A tryptophan sits on a strand of the minor tail protein, its broad, flat ring surrounded by small hydrophobic side chains, threonines and acidic residues. Nearby, a loop carries a tyrosine next to another tryptophan. This is the site for an 87-residue minibinder. Every structure and binding effect described here comes from computation, not measurement.

The target: MSRRLPASDPRVVGGTYFSGYWRMEYVVLEMDTVGDLTWFTVGWQDDRITTHCTAWDPRRDRVISQPSP

The starting binder: QNYPKLAVAAEAHEVGKKIEVRVFVMFKGDKDVKSETVTLNKDKKDTKVFTLDGTTVVAVKDDDGVHVEADHNGETVGVPAPIKPKQ

This is the structural model for those sequences.
């Protein structure tokens, strides 16, 4: 559940994105809202899984693909 | 699958000649977020090391901005903390 994402943040569960910070593609596996933050659990190309809260940076982050509506 | 439990977030706000960095730590599944704020120099490289809820945190200001690295029992997570003007 992602009710606290800004409207400009495109991320959804199942979507694949590129992080400008990590310079790597990731898939969003889960989203959870705890403590007024949206925490993303993501799977990386090297099969690592991490959980963090990061803001979407439209200057360096990109949408790779998203699930069909 | 067994997901790693350490979760980290960080925010940075410019305050005068300093940067306030607020670091959040959560262990996935516990639904309990702990946070702490440290201050870094804006005009030069700076590092603060501290412990938050049993997690060792390193907050760094370098030429590229602010980032935070956290370690809990060998599990490590790093995140960027984009610097925002104070509101």

In the starting model, the binder's first strand pairs with the target's backbone at T51 and C53. Binder residues A7, A9, M26 and V33 gather around the strand tryptophan, W39, while binder V79 and P80 meet the aromatic loop containing target Y21 and W22. All replacements are in the binder. Each mutant is built on, and compared with, the reference: the best design so far, initially the starting one.

## Mutant 1: Positions 9, 24 and 28

With A9→V, F24→Y and K28→W, predicted affinity is far lower. In the reference, A9 fits against target W39 and C53, F24 rests on target L37, and K28 forms a salt bridge with target E30. Tryptophan cannot keep that charge pair, and valine may crowd the strand, but the mutant has no reliable pose in which to check either idea.

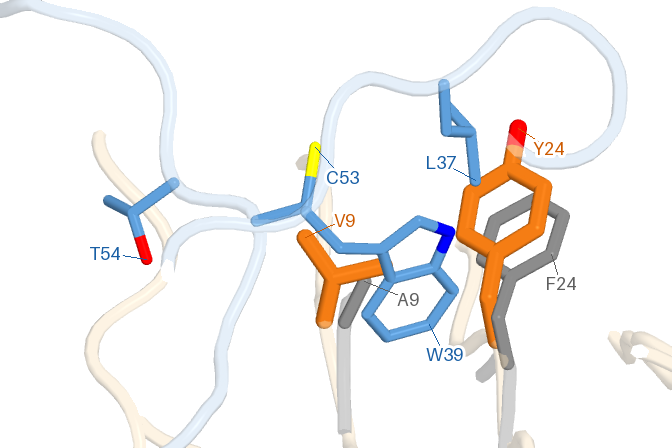
A9→V and F24→Y near target L37, W39 and C53, with old side chains in gray, new ones in orange and target residues in blue. Dashes in these pictures mark polar contacts in a single prediction; the text goes by what most predictions agree on, which may be fewer bonds.

## Mutant 2: Positions 4, 67 and 79

P4→I, H67→Y and V79→H together rank far lower. The original P4 touches target I49, H67 touches target Y21, and V79 nestles among target W22, H52 and T54. A polar ring may suit that last spot poorly, though the mutant's placement is too uncertain to say.

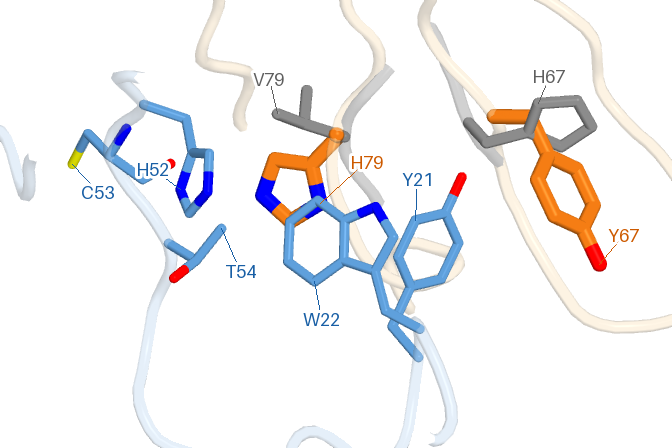
V79→H and H67→Y, laid onto the earlier design's pose, beside target Y21, W22, H52 and T54.

## Mutant 3: Positions 26, 44 and 80

M26→R, K44→A and P80→H leave the ranking about the same, so the reference stays. Arginine keeps methionine's contacts with target V34 and W39 and adds a salt bridge to target D32. H80 holds on to target Y21 and hydrogen bonds to target R60, but lets go of W22. Position 44 has no lasting contact either way. Gains and losses may cancel.

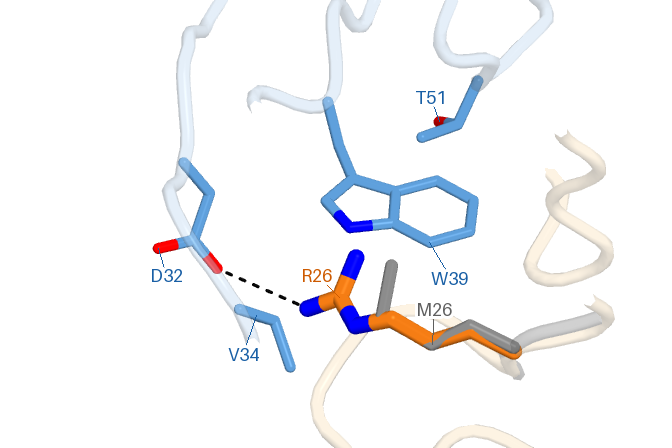
M26→R with target D32, V34, W39 and T51.

## Mutant 4: Positions 67, 79 and 80

After H67→F, V79→I and P80→I, predicted affinity is essentially unchanged, and none is kept. F67 shifts from target Y21 to W22, I79 retains only target H52, and I80 covers both aromatic rings as proline does. This patch seems to tolerate some reshuffling of hydrophobic side chains.

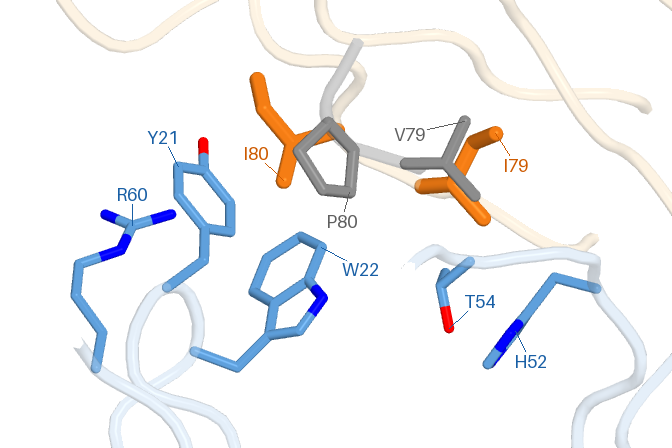
V79→I and P80→I among target Y21, W22, H52 and T54.

## Mutant 5: Positions 3, 4 and 26

The mutant with Y3→R, P4→E and M26→F is expected to be a weaker binder. Y3 and P4 originally lie against target I49, a greasy partner for two charged replacements. Phenylalanine is also stiffer than the methionine lying over target V34 and W39. Either change could matter, but no dependable pose emerges.

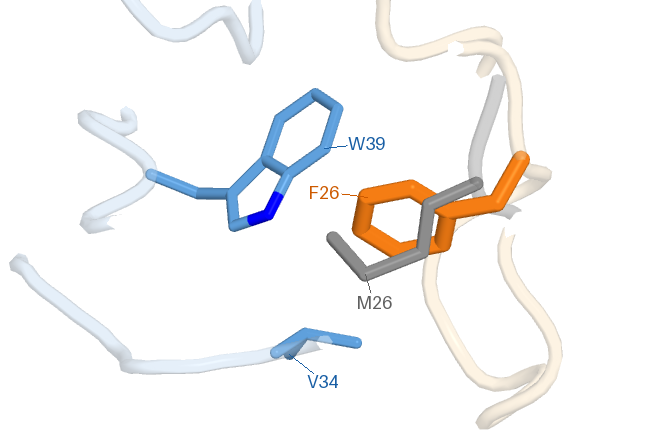
M26→F next to target V34 and W39.

## Mutant 6: Positions 24, 77 and 80

Combining F24→L, V77→E and P80→L gives a lower rank. The reference has F24 on target L37, V77 grazing target T51 and P80 on the aromatic loop. The replacements remove a ring, add a charge and free the backbone from proline's constraint. Where this mutant would sit is unclear, so the cause is too.

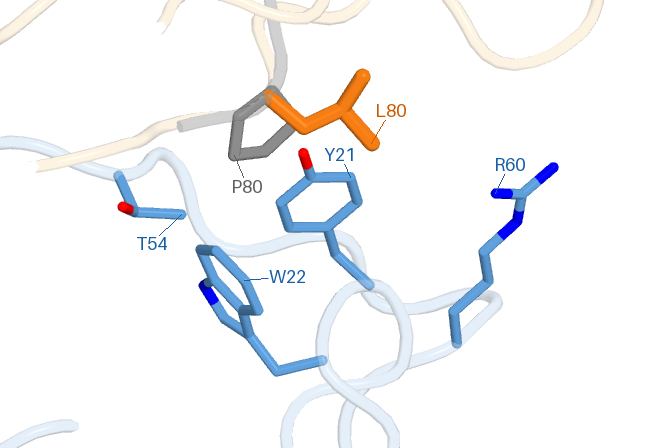
P80→L near target Y21, W22, T54 and R60.

## Mutant 7: Positions 6, 24 and 79

Predicted affinity is lower with L6→F, F24→W and V79→A. Larger rings take over where L6 brushes target T51 and F24 meets target L37, while alanine offers less to fill the space between target W22, H52 and T54. The new contacts cannot be modelled with confidence.

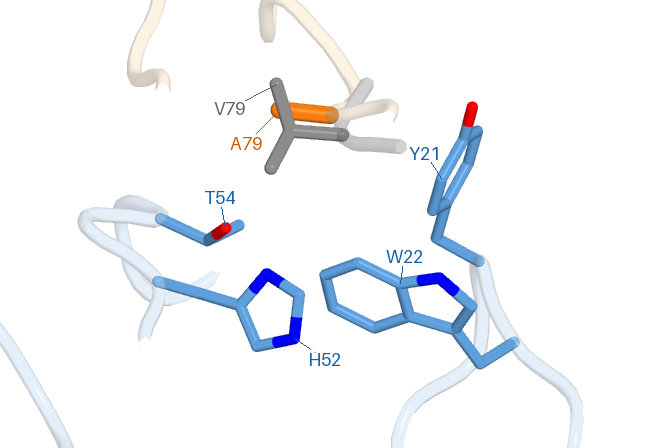
V79→A with target W22, H52 and T54.

## Mutant 8: Positions 3, 7 and 28

Y3→F, A7→R and K28→G rank lower, again without a trustworthy pose. Phenylalanine resembles the tyrosine lying on target T41 and I49, but the other changes are drastic. Arginine needs much more room than A7 occupies against target W39 and T51, and glycine cannot pair with target E30.

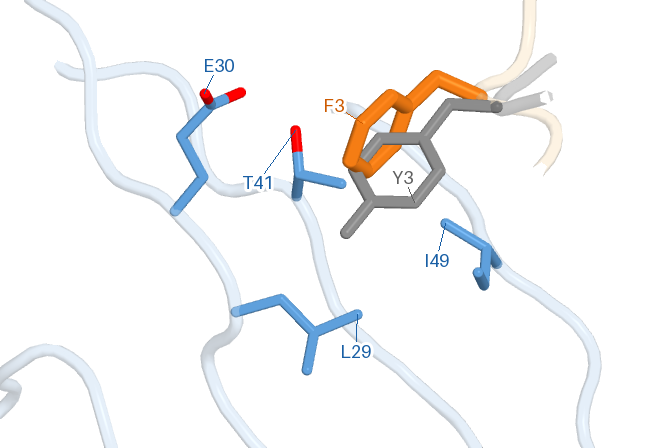
Y3→F beside target L29, E30, T41 and I49.

## Mutant 9: Positions 7, 8 and 31

A7→L, V8→S and K31→R are expected to make a weaker binder. V8 pairs with target T51 and C53 through its backbone, which serine could also do, though it favors a strand less. Arginine could preserve K31's salt bridge to target D32, while leucine may crowd target W39. The model cannot place the mutant firmly enough to test these guesses.

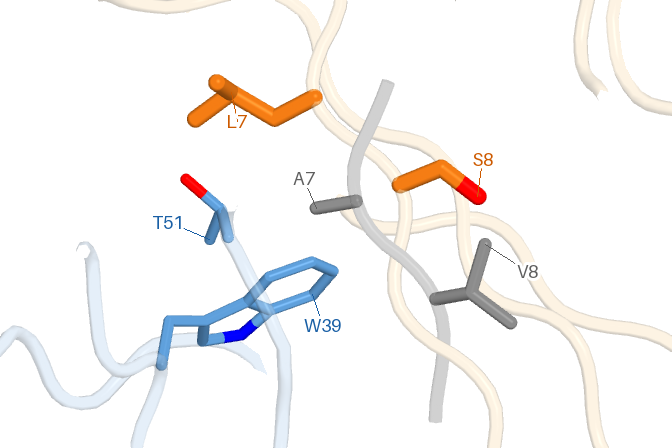
V8→S and A7→L near target W39 and T51.

## Mutant 10: Positions 7, 31 and 80

With A7→T, K31→I and P80→T, the design ranks far lower and its position is unresolved. Isoleucine lacks the charge that K31 offers target D32. The threonines bring hydroxyls to where A7 meets target W39 and P80 meets target Y21 and W22, possibly a poor trade for nonpolar packing.

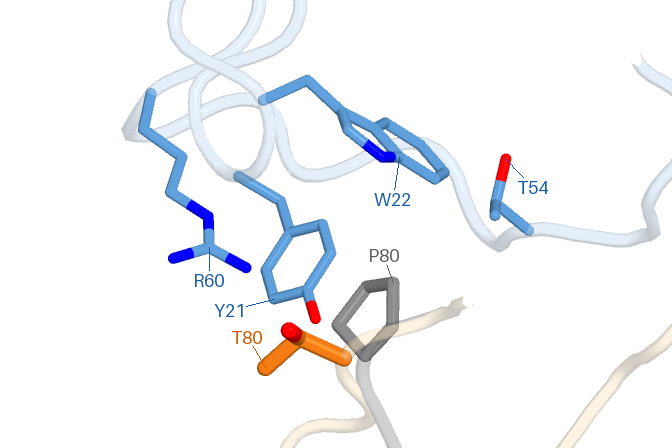
P80→T, laid onto the earlier design's pose, near target Y21, W22 and T54.

## Mutant 11: Positions 9, 78 and 79

A9→G, G78→S and V79→I make predicted affinity far higher, and all three enter the reference. Whereas G78 only skims the aromatic loop, S78 hydrogen bonds to target Y21 and makes a backbone hydrogen bond to target W22. I79 stays against target W22 and H52.

G9 largely gives up alanine's contact with target W39 and C53. The strand pairing shifts, with binder A10 bonding to target C53 and binder V8 releasing T51. Binder P80 and P82 also pick up target T54 and A55. Removing a methyl may let the chains settle differently, although no replacement can take sole credit.

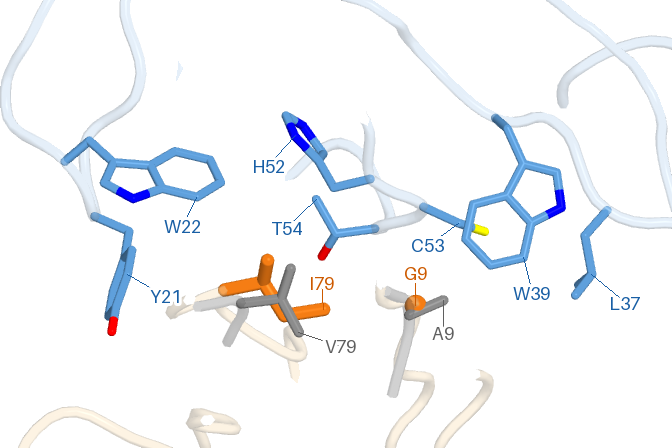
V79→I and A9→G with target W22, W39, H52 and C53.

## Mutant 12: Positions 9, 79 and 82

G9→A, I79→V and P82→M rank about level with the reference and are set aside. A9 regains target W39 and C53, the earlier strand pairing returns, and V79 touches the same residues as isoleucine. M82 trades target D57 for C53 and T54 while keeping A55. Two of the preceding changes are undone at little cost, which points toward the remaining S78, unless methionine is compensating.

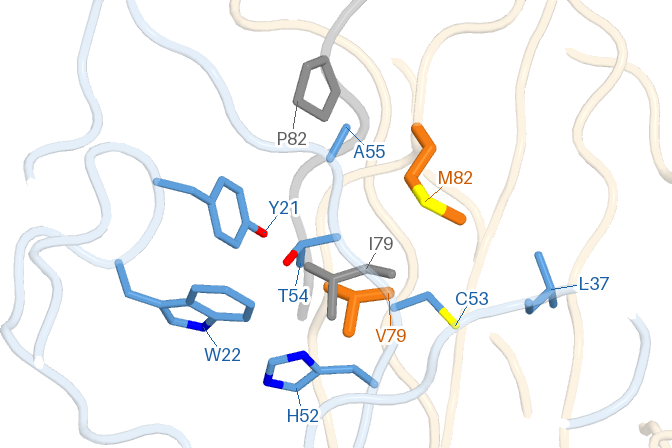
I79→V and P82→M near target W22, H52, C53, T54 and A55.

## Mutant 13: Positions 26, 77 and 82

Carrying M26→R, V77→L and P82→L, this mutant is expected to be a stronger binder and becomes the reference. L77 reaches target T50, where valine has no stable contact. R26 keeps to target V34 and W39, here without a salt bridge, and L82 retains target A55 and D57. Binder V8 recovers its bond to target T51, while binder S78 loses the one to target Y21. Extra packing and fuller strand pairing are plausible contributors.

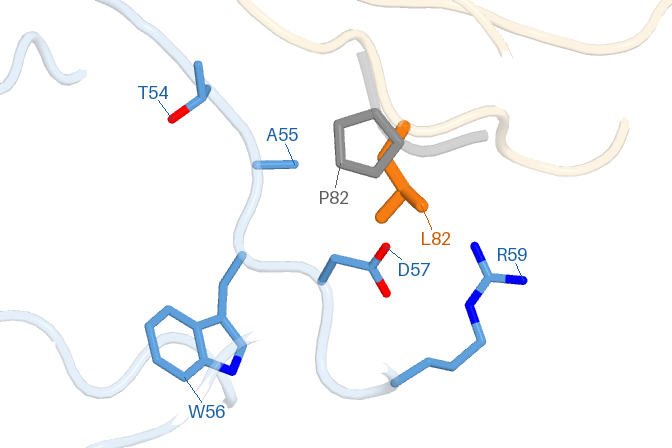
P82→L beside target T54, A55, W56 and D57.

## Mutant 14: Positions 10, 11 and 33

A10→L, E11→D and V33→M rank far lower. Yet L10 keeps the backbone bond to target C53, M33 still lies on target V34 and W39, and D11 loses only a faint touch on target L37. The contacts do not account for so large a drop.

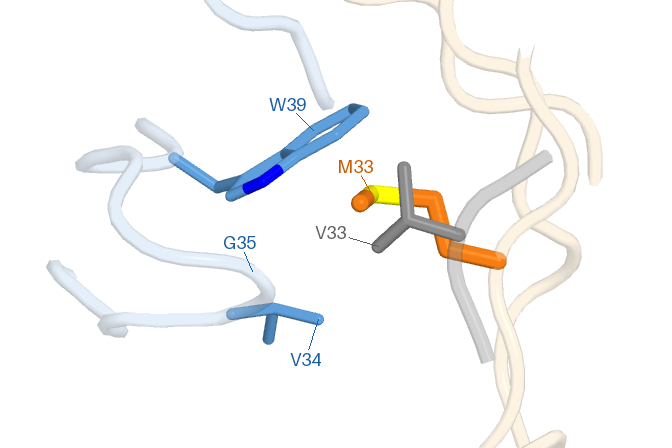
V33→M with target V34, G35 and W39.

## Mutant 15: Positions 26, 78 and 82

For R26→F, S78→T and L82→P, predicted affinity is much lower. F26 covers target V34 and W39 as arginine does. T78 leans on target W22 but loses serine's backbone hydrogen bond, and P82 keeps target A55 without D57. Binder I79 also leaves target T54. Threonine's branch may disturb the fit against the loop, though it is not tested alone.

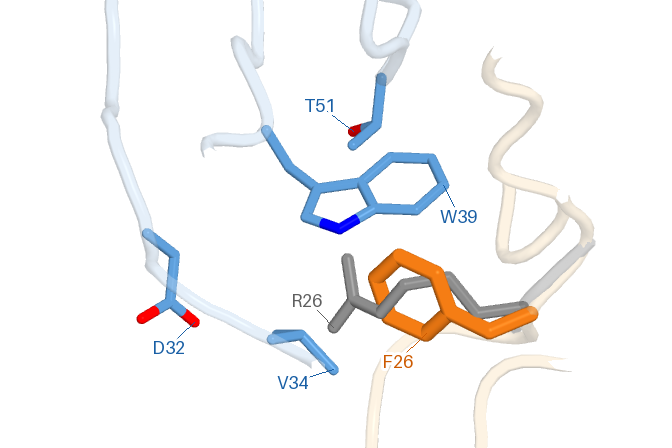
R26→F near target D32, V34 and W39.

## Mutant 16: Positions 1, 7 and 28

The design with Q1→H, A7→G and K28→R ranks higher, so all three are carried forward. R28 keeps lysine's salt bridge with target E30 and adds a hydrogen bond to target T41, as arginine's broad, branched tip allows. G7 withdraws from target W39 and T51, and position 1 remains uninvolved. Elsewhere, binder R26 gains a salt bridge to target D32 and binder Y3 meets target E30. The smaller residue 7 may make room for this polar network.

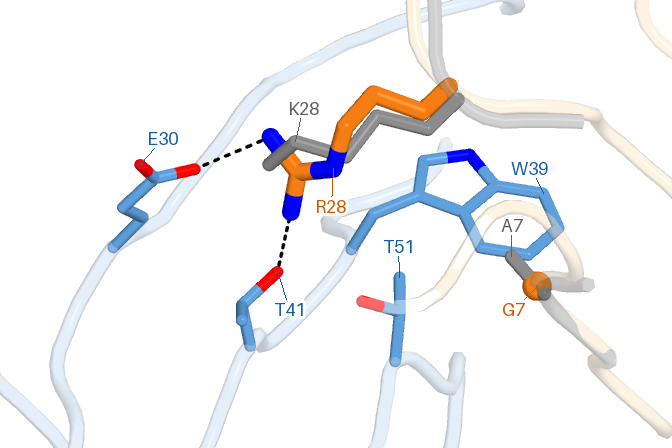
K28→R and A7→G among target E30, W39, T41 and T51.

## Mutant 17: Positions 78, 82 and 87

S78→Y, L82→A and Q87→E are expected to give a far weaker binder. Y78 touches target W22 without the backbone hydrogen bond, echoing threonine. A82 no longer reaches target A55 or D57, and position 87 stays out of the interface. Binder A10 also loses its bond to target C53, suggesting that the disturbance spreads to the paired strand.

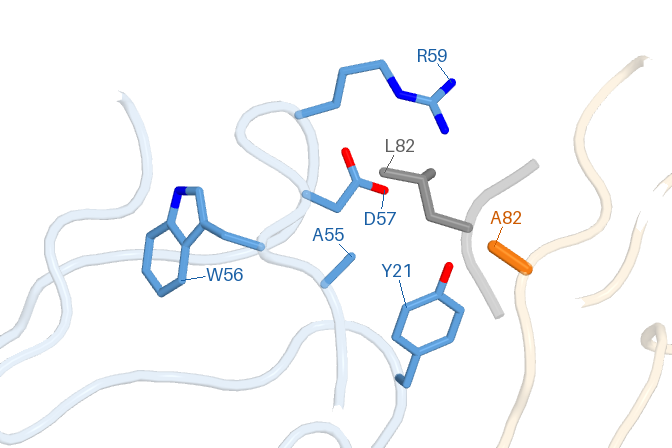
L82→A near target Y21, A55, W56 and D57.

## Mutant 18: Positions 26, 28 and 80

With R26→L, R28→N and P80→V, the rank is far lower. L26 preserves packing on target V34 and W39 but cannot pair with D32, and the shorter N28 loses both target E30 and T41. V80 keeps target Y21 while leaving W22 and T54. A new salt bridge from binder D64 to target R60 apparently cannot offset losses on both sides of the site.

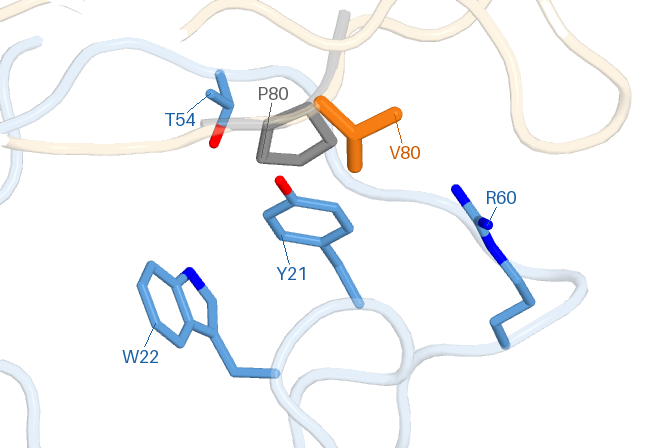
P80→V with target Y21, W22, T54 and R60.

## What this target wants

Mutant 16 is the best design overall, ranking far higher than the start, with a confidently modelled interface. It carries Q1→H, A7→G, A9→G, M26→R, K28→R, V77→L, G78→S, V79→I and P82→L.

Its sequence: HNYPKLGVGAEAHEVGKKIEVRVFVRFRGDKDVKSETVTLNKDKKDTKVFTLDGTTVVAVKDDDGVHVEADHNGETLSIPALIKPKQ

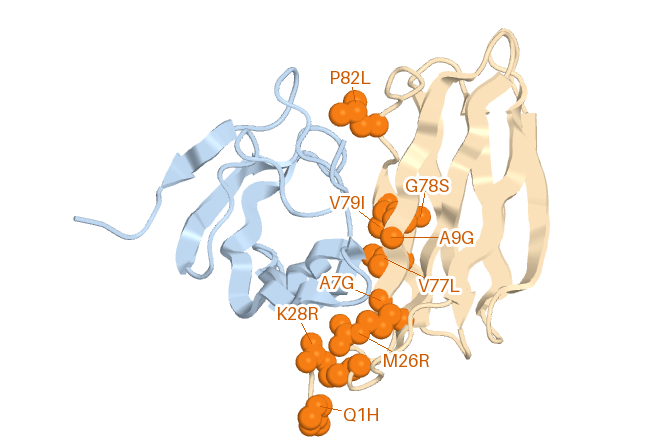
The whole final complex, with the target in pale blue, the binder in pale orange and side chains that differ from the start as orange spheres.

Because replacements come in groups, these preferences are inferences. The predictions favor a binder strand whose backbone at positions 8 and 10 pairs with target T51 and C53, with glycine or alanine at 7 and 9. Anything larger at those two positions appears only in mutants that rank lower.

Around target W39, they favor nonpolar packing from binder F24, V33 and the stem of R26, with positive tips at 26 and 28 for target D32 and E30. Binder Y3 and P4 cover target I49. Binder E11 pairs with target R3, although binder R22 brings a like charge close to that same residue.

At the aromatic loop, the predictions favor serine at binder position 78, bonded to target W22, and valine or isoleucine at 79. Proline serves well at 80, while leucines at 77 and 82 extend the packing to target T50 and A55. The changes to avoid are enlarging residue 78, cutting 79 or 82 back to alanine, and removing the positive charges that face the target's acidic residues.